# An antibody interface on the flagellar protein FlgN

The starting design was an antibody Fv that sat against the helices of FlgN, a flagellar protein from a Candidatus Fermentithermobacillaceae bacterium, and held them through its heavy chain. Every structure and outcome here came from computation, not from an assay. Residues are numbered sequentially along each chain.

Target sequence: MTEKTLSFLLREIGSAIDRLIELAEQKTEVIVSGDVTGLNEIVAKEDDVSRSLAALEEERTRLAGPKAEASPEIETLRNSLREKAEKMRVLNERNQELLRQGLKLVEFELKLLMPQPSYKGAPAQGPVLFDHKV

Starting design: VH: EVHLVESGGALVKPGGSLKLSCAASGFLLFVYSVSWVRQTPDKRLEWVATIADFSDDTYYPDSVKGQFTISRDNAKNTLYLQMSSLKSEDTAMYYCSIQNDKGMAYWGQGTSVTVSS VL: DVLMTQTPLSLPVSLGDQASISCKSSQSLLDDDGNNYLEWYLQKPGQSPKLLVYKASNRASGVPDRFSGSGSGTDFTLKISRVEAEDLGTYYCFQSLDYLSAFGGGTKLEIK

Folding the sequences together gives this model.
């Protein structure tokens, strides 16, 4: 619809990604310290923000047409979102690697202490806006 | 974990239709241009579709224009390729890829499409 | 559509040799921003393609410095200063100047 409405939605999307970045940074700290309760609290907050982001994106899609409407303000906001999304991706990848290393250590210890279980736990699947390791 | 998973590849008869999916995790698809690339049995790579970041703008080479339709469901973080009027030359491995500011930096593992009588 | 021509189609080498692959486009890939929108990809057997070089000469993250891209306009070259076993596979150039993109035909790098 109007450029002001699109600009507002893009800024709100940026704020939601900023919140996810903050949560991803906090997540690194709780993974390194082994704070399972803190990790669960962060994952719950990530779920809340992700739902808000999906709703904002759905509304943005209704307003974004195939028109070649590339005002400097809109393009600046788009570039800002790409930068934030890349920062979030890097943080998520780092957190996933930290979790994977921790899981490998637990699996190794279990193999030393008991027979191979029929259940191995750690399926993480499904399409999501960003990767949450369950 | 960055992960792109293509699905929907099948054996189809000439003239048939097929819809491929690419599920993304760890990415916000709407901020990136996203593409389908196919590899034919002779190992040639062909770009076949792109959907632009932040828009519904789509691009196709002349070889598949009017035959293929790329679309994106940003809420599900999923890319699609609708293929119609399939011909034997459409036989290929189909990859989805995500383009960042440096190029097609992330690729899936591919889904196989065979068009044969 | 822009036509991309790669030579050679097959490049047998010994480990430690220098390898050189040529890519020519039917139109200039030099944009108004001063960049050449030419990329190089490597596909190892059984794997998806992997970005090696973007904007003609910039190595992607994690790509060893023995890979170097050069060229401008319509003529581009990828060089590997000392070929290692992990470098074997098929190399493709790709133009990305506009959304109307195209791959070269590929160059298979293989051991003599």

In CDR-H1, heavy-chain Leu28 lay against the target's Ile17, Leu53 and Met88, and Phe30 against its Ile13 and Glu57. In CDR-H2, heavy-chain Phe54 nestled among the target's Leu10, Arg78, Leu81 and Arg82, while Asp53 formed a salt bridge with Arg82. Each round altered the best design so far, called the reference.

## The CDR-H2 and CDR-H1 loops

Round 1 made the heavy-chain swap Asp56Met, for which tighter binding was computed. The aspartate had no lasting contact, whereas methionine rested on the target's Thr61, probably helped by its longer reach. Heavy-chain Asp53 also gained a contact with the target's Lys67. This variant became the reference.

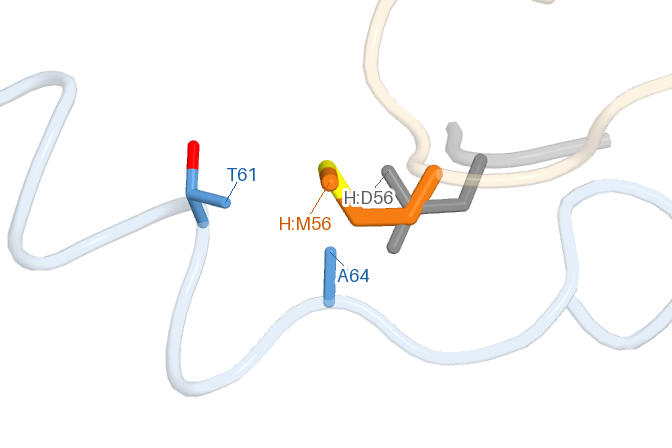
Heavy-chain Asp56Met near Thr61 and Ala64, with the old side chain gray, the new one orange and target residues blue. The close-ups each come from a single predicted structure, whose polar contacts are dashed; the text goes by what most predictions agree on, which may be fewer bonds.

Following heavy-chain Leu28Thr in round 2, the target was predicted to be bound worse than by the reference. Leucine had covered the target's Ile17, Leu53 and Met88, while threonine only grazed Ala85 in a different pose. In this background, the lost hydrophobic contact apparently went uncompensated, and leucine stayed.

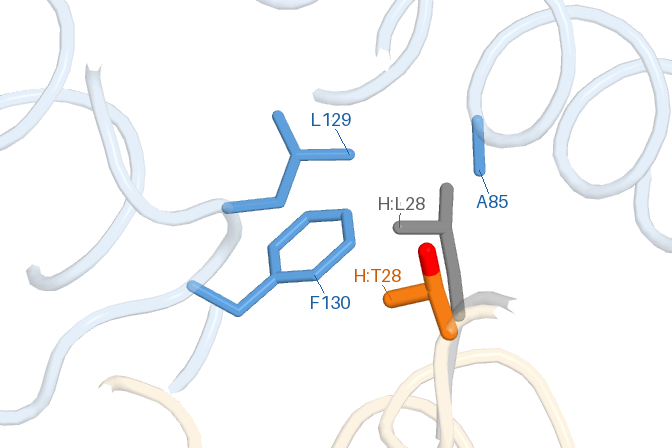
Heavy-chain Leu28Thr near target Ala85, Leu129 and Phe130, with the old binder laid onto the new pose.

Round 3 paired heavy-chain Met56Arg with light-chain Asp33Asn, a probable improvement. Arginine leaned on the target's Thr61 as methionine had, and light-chain position 33 made no stable contact in either form. The contacts did not explain the gain or assign it to either swap. Both were carried forward.

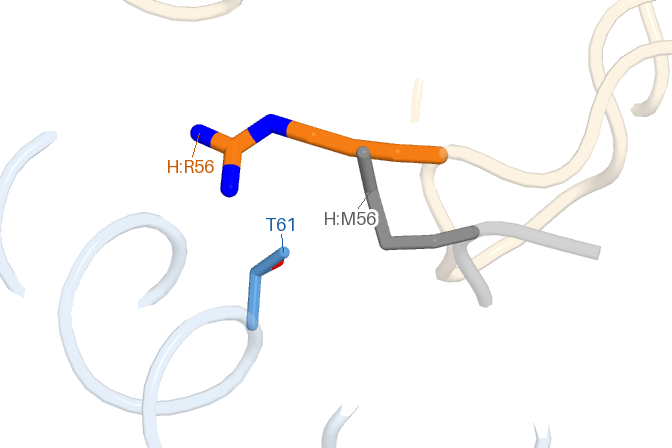
Heavy-chain Met56Arg beside target Thr61.

## CDR-H1 and the helical face

The heavy-chain Phe30Asp variant of round 4 was expected to lose much of its affinity. Phenylalanine had spanned the target's Ile13, Leu53 and Glu57, but with aspartate the complex could not be modelled reliably. A short carboxylate plausibly suited neither the hydrocarbon surface nor the neighboring glutamate. The swap was dropped.

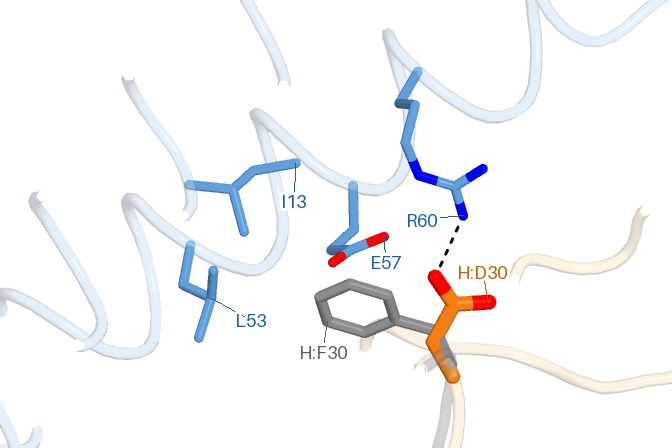
Heavy-chain Phe30Asp among target Ile13, Leu53, Glu57 and Arg60.

With heavy-chain Val31Pro and Phe54Tyr in round 5, the modelled interaction was severely undermined. Valine had touched the target's Ala85 and made a backbone hydrogen bond to Arg82. Phenylalanine had lain among its Arg60, Arg78, Leu81 and Arg82. No dependable pose emerged, so this round could not separate the effects of the rigid proline and the added hydroxyl. Neither was kept.

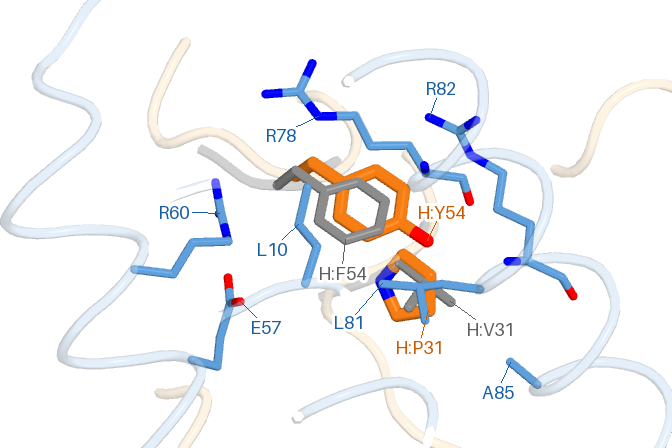
Heavy-chain Val31Pro and Phe54Tyr laid onto the earlier pose, near target Leu10, Arg60, Arg78, Leu81, Arg82 and Ala85.

Round 6 tested heavy-chain Val31Pro alone, and the prediction was a large loss. Proline retained the hydrogen bond and traded contact with the target's Ala85 for Arg82, while heavy-chain Arg56 gained a hydrogen bond to the backbone of target Thr61. Such small changes hardly explained the result, though proline may have strained the loop. It was discarded. Since it sufficed for a large loss, the effect of tyrosine at position 54 remained unknown.

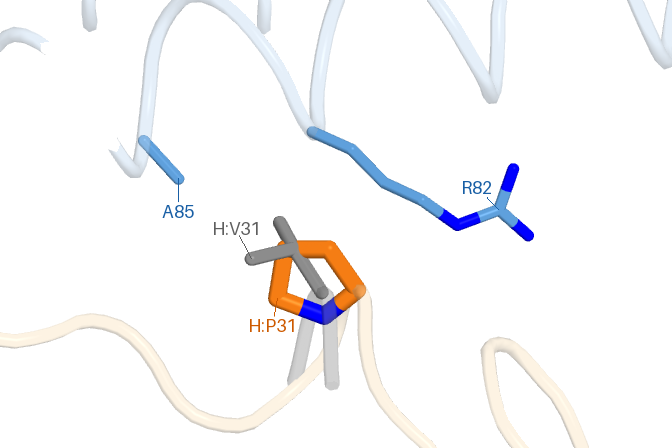
Heavy-chain Val31Pro beside target Arg82 and Ala85.

For heavy-chain Phe27Trp with Phe30Gln in round 7, far weaker binding was computed. Position 27 left the target's Arg89, and its tryptophan settled on Ile13, Ile17, Leu53 and Glu57, largely the former territory of heavy-chain Phe30. Glutamine retained only Glu57, and heavy-chain Leu28 picked up the target's Ala85. A ring supplied from another position seemed a poor substitute, although neither swap was isolated. The reference stood.

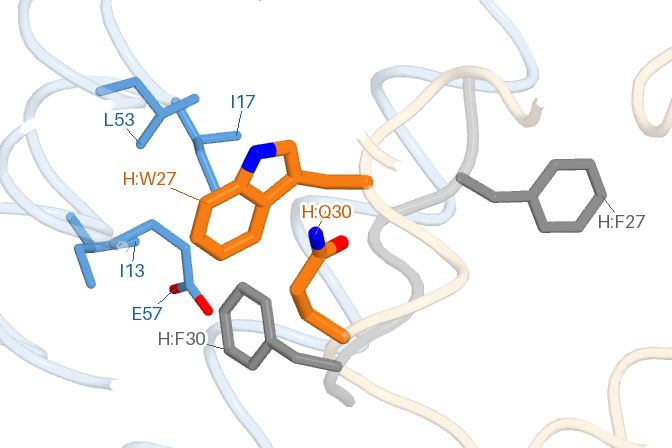
Heavy-chain Phe27Trp and Phe30Gln near target Ile13, Ile17, Leu53 and Glu57, with the old binder laid onto the new pose.

Following heavy-chain Phe30Met in round 8, the target was predicted to be bound far worse. The ring's contacts with the target's Ile13, Leu53 and Glu57 gave way to an uncertain pose. Methionine is also hydrophobic, which suggested that the site needed the flat, rigid shape of phenylalanine. The ring was retained.

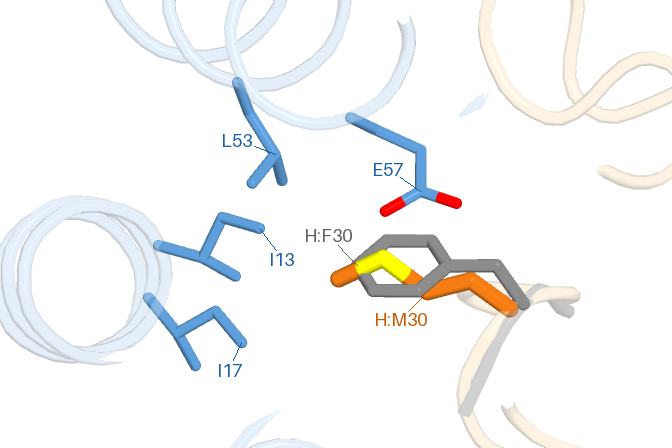
Heavy-chain Phe30Met among target Ile13, Ile17, Leu53 and Glu57.

Round 9 introduced heavy-chain Val34Thr, a likely improvement. Neither residue kept contact with the target, so any benefit was presumably indirect, perhaps through the seating of CDR-H1. Threonine joined the reference.

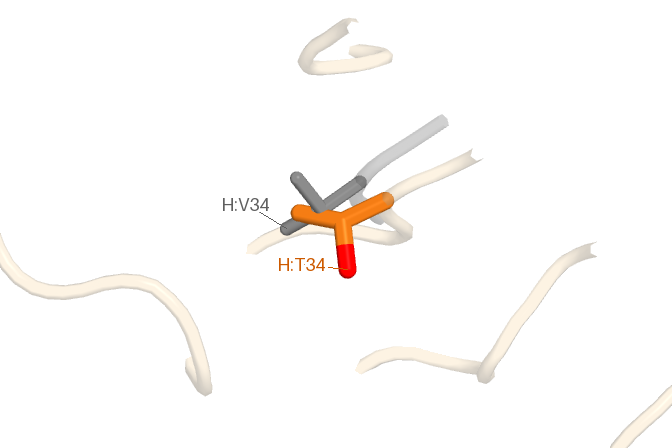
Heavy-chain Val34Thr, with no target residue close enough to be drawn.

## Heavy-chain positions 28 and 30

Round 10 combined heavy-chain Leu28Lys and Asp57Glu, and the variant was expected to lose considerable affinity. Leucine had covered the target's Ile17, Leu53 and Met88, and aspartate had touched its Lys67. The new pose was too uncertain to interpret. A charge on that hydrophobic patch may have been costly, but the glutamate could not be excluded as a cause. Both were dropped.

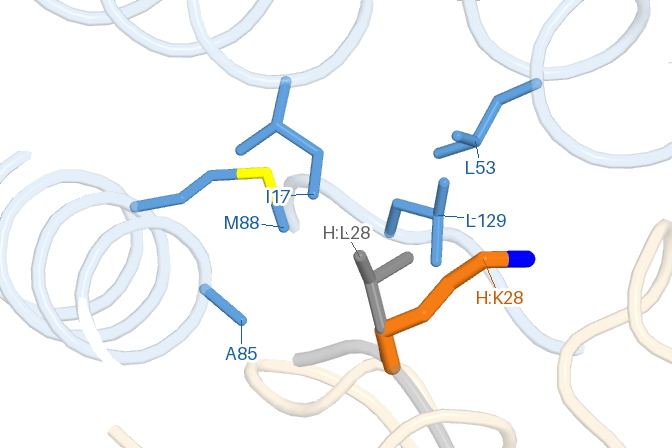
Heavy-chain Leu28Lys laid onto the earlier pose, near target Ile17, Leu53, Ala85 and Met88.

With heavy-chain Leu28Thr and Gln99His in round 11, the modelled interaction was reinforced. Threonine gave up leucine's patch to rest on the target's Ala85, and histidine brushed Arg82, where glutamine had made no regular contact. The pose shifted, bringing heavy-chain Phe30, Val31 and Tyr32 against the target's Ile13, Ala85 and Arg82, respectively. Heavy-chain Phe27 left the target's Arg89, Phe30 left Leu53, and Phe54 lost its backbone hydrogen bond to Arg60.

Both swaps entered the reference. Leu28Thr had fared worse in round 2, so its value apparently depended on context, whether the histidine or the swaps adopted in between.

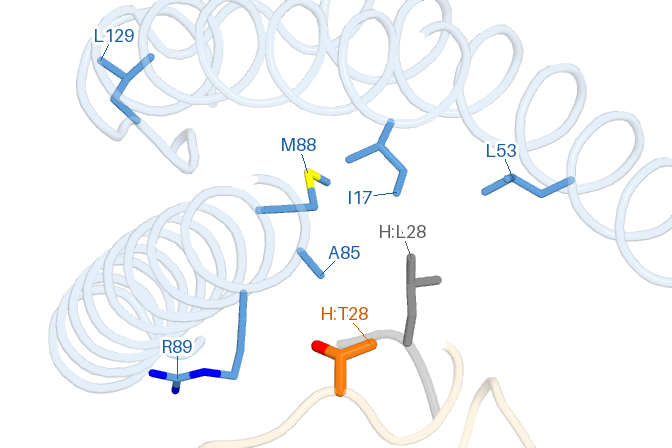
Heavy-chain Leu28Thr near target Ile17, Leu53, Ala85, Met88 and Arg89.

For heavy-chain Thr28Val with Phe30Val in round 12, the prediction was a steep loss. Threonine had touched the target's Ala85, and phenylalanine its Ile13 and Glu57, but the variant had no trustworthy pose. Earlier rounds made the missing ring the likelier cause, without clearing valine at position 28. The reference was unchanged.

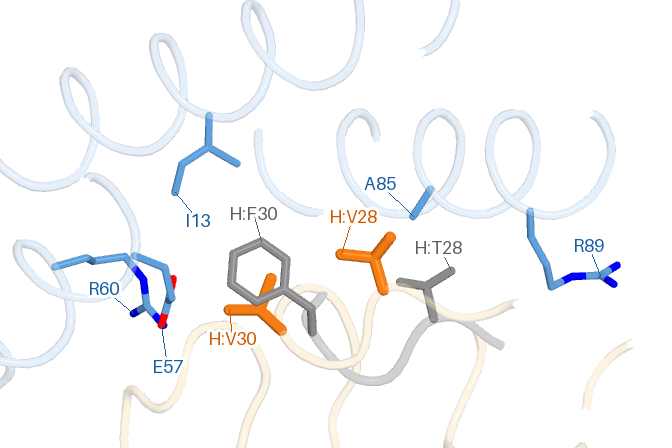
Heavy-chain Thr28Val and Phe30Val near target Ile13, Glu57, Arg60, Ala85 and Arg89.

In round 13, heavy-chain Phe30Gly gave much weaker computed binding. Glycine held neither Ile13 nor Glu57 of the target. The damage reached CDR-H2, where heavy-chain Asp53 lost its salt bridge to target Arg82, Phe54 left Leu10, and Arg56 left Glu57. The ring thus appeared to steady the neighboring loop's grip, and it stayed.

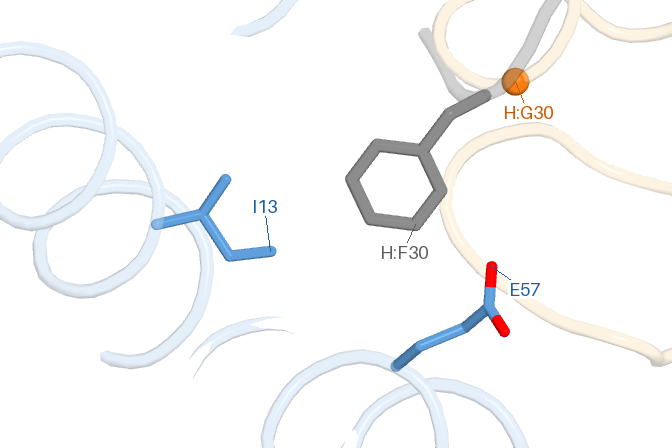
Heavy-chain Phe30Gly beside target Ile13 and Glu57.

## The target's arginines

Following heavy-chain Ser55Asp and Asp101Glu in round 14, the target was predicted to be bound far worse. Aspartate at 55 kept serine's contacts with the target's Arg60 and Thr61 and added a salt bridge to Arg60. Position 101 exchanged a hydrogen bond to the target's Asn79 and a like-charge contact with Glu75 for a salt bridge to Arg82. However, heavy-chain Phe30 slipped off the target's Ile13, which may have outweighed both new ion pairs. Neither swap was adopted.

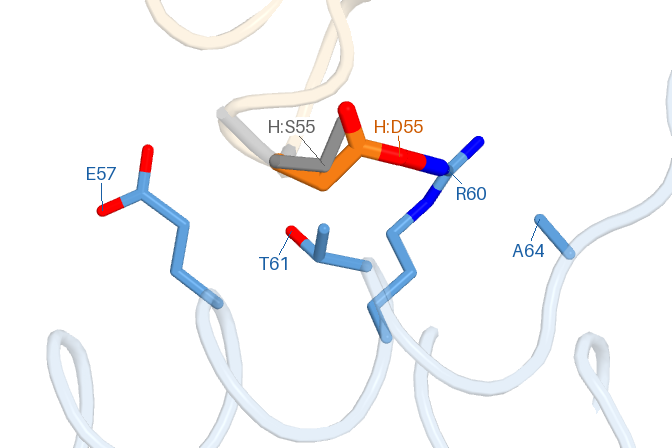
Heavy-chain Ser55Asp near target Glu57, Arg60, Thr61 and Ala64.

## The whole interface

The best design came from round 11. It carried heavy-chain Leu28Thr, Val34Thr, Asp56Arg and Gln99His with light-chain Asp33Asn, and was predicted to bind far better than the start, through a confidently modelled interface.

Final design: VH: EVHLVESGGALVKPGGSLKLSCAASGFTLFVYSTSWVRQTPDKRLEWVATIADFSRDTYYPDSVKGQFTISRDNAKNTLYLQMSSLKSEDTAMYYCSIHNDKGMAYWGQGTSVTVSS VL: DVLMTQTPLSLPVSLGDQASISCKSSQSLLDDNGNNYLEWYLQKPGQSPKLLVYKASNRASGVPDRFSGSGSGTDFTLKISRVEAEDLGTYYCFQSLDYLSAFGGGTKLEIK

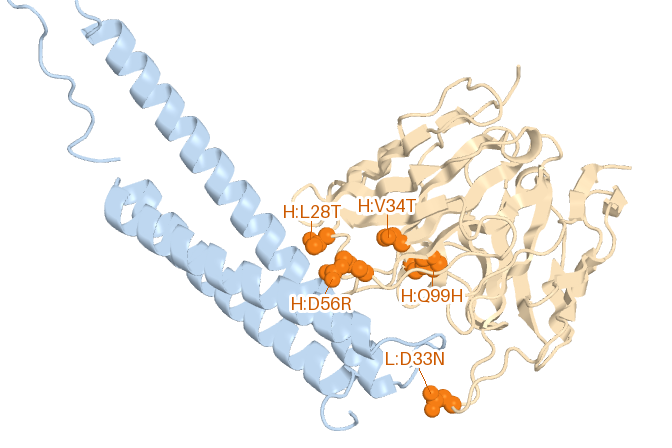
The final complex, with the target pale blue, the binder pale orange and side chains that differ from the start as orange spheres.

The predictions favored phenylalanine at heavy-chain position 30, against the target's Ile13 and Glu57, and every variant lacking it fared far worse. Heavy-chain Phe54 supplied a second ring, on the target's Leu10, Ile13 and Leu81, although it was never varied alone.

Around these rings, the favored design matched charges. Heavy-chain Asp53 paired with the target's Arg60, Arg78 and Arg82, while heavy-chain Arg56 and Arg72 paired with its Glu57. Position 56 appeared to suit a long side chain able to reach the target's Thr61. The target's Ala85 was met by heavy-chain Val31 and Thr28, the latter favored only alongside His99 and the earlier swaps.

The predictions argued against replacing heavy-chain Phe30, placing proline at position 31, or adding salt bridges at the expense of the ring's contact with the target's Ile13.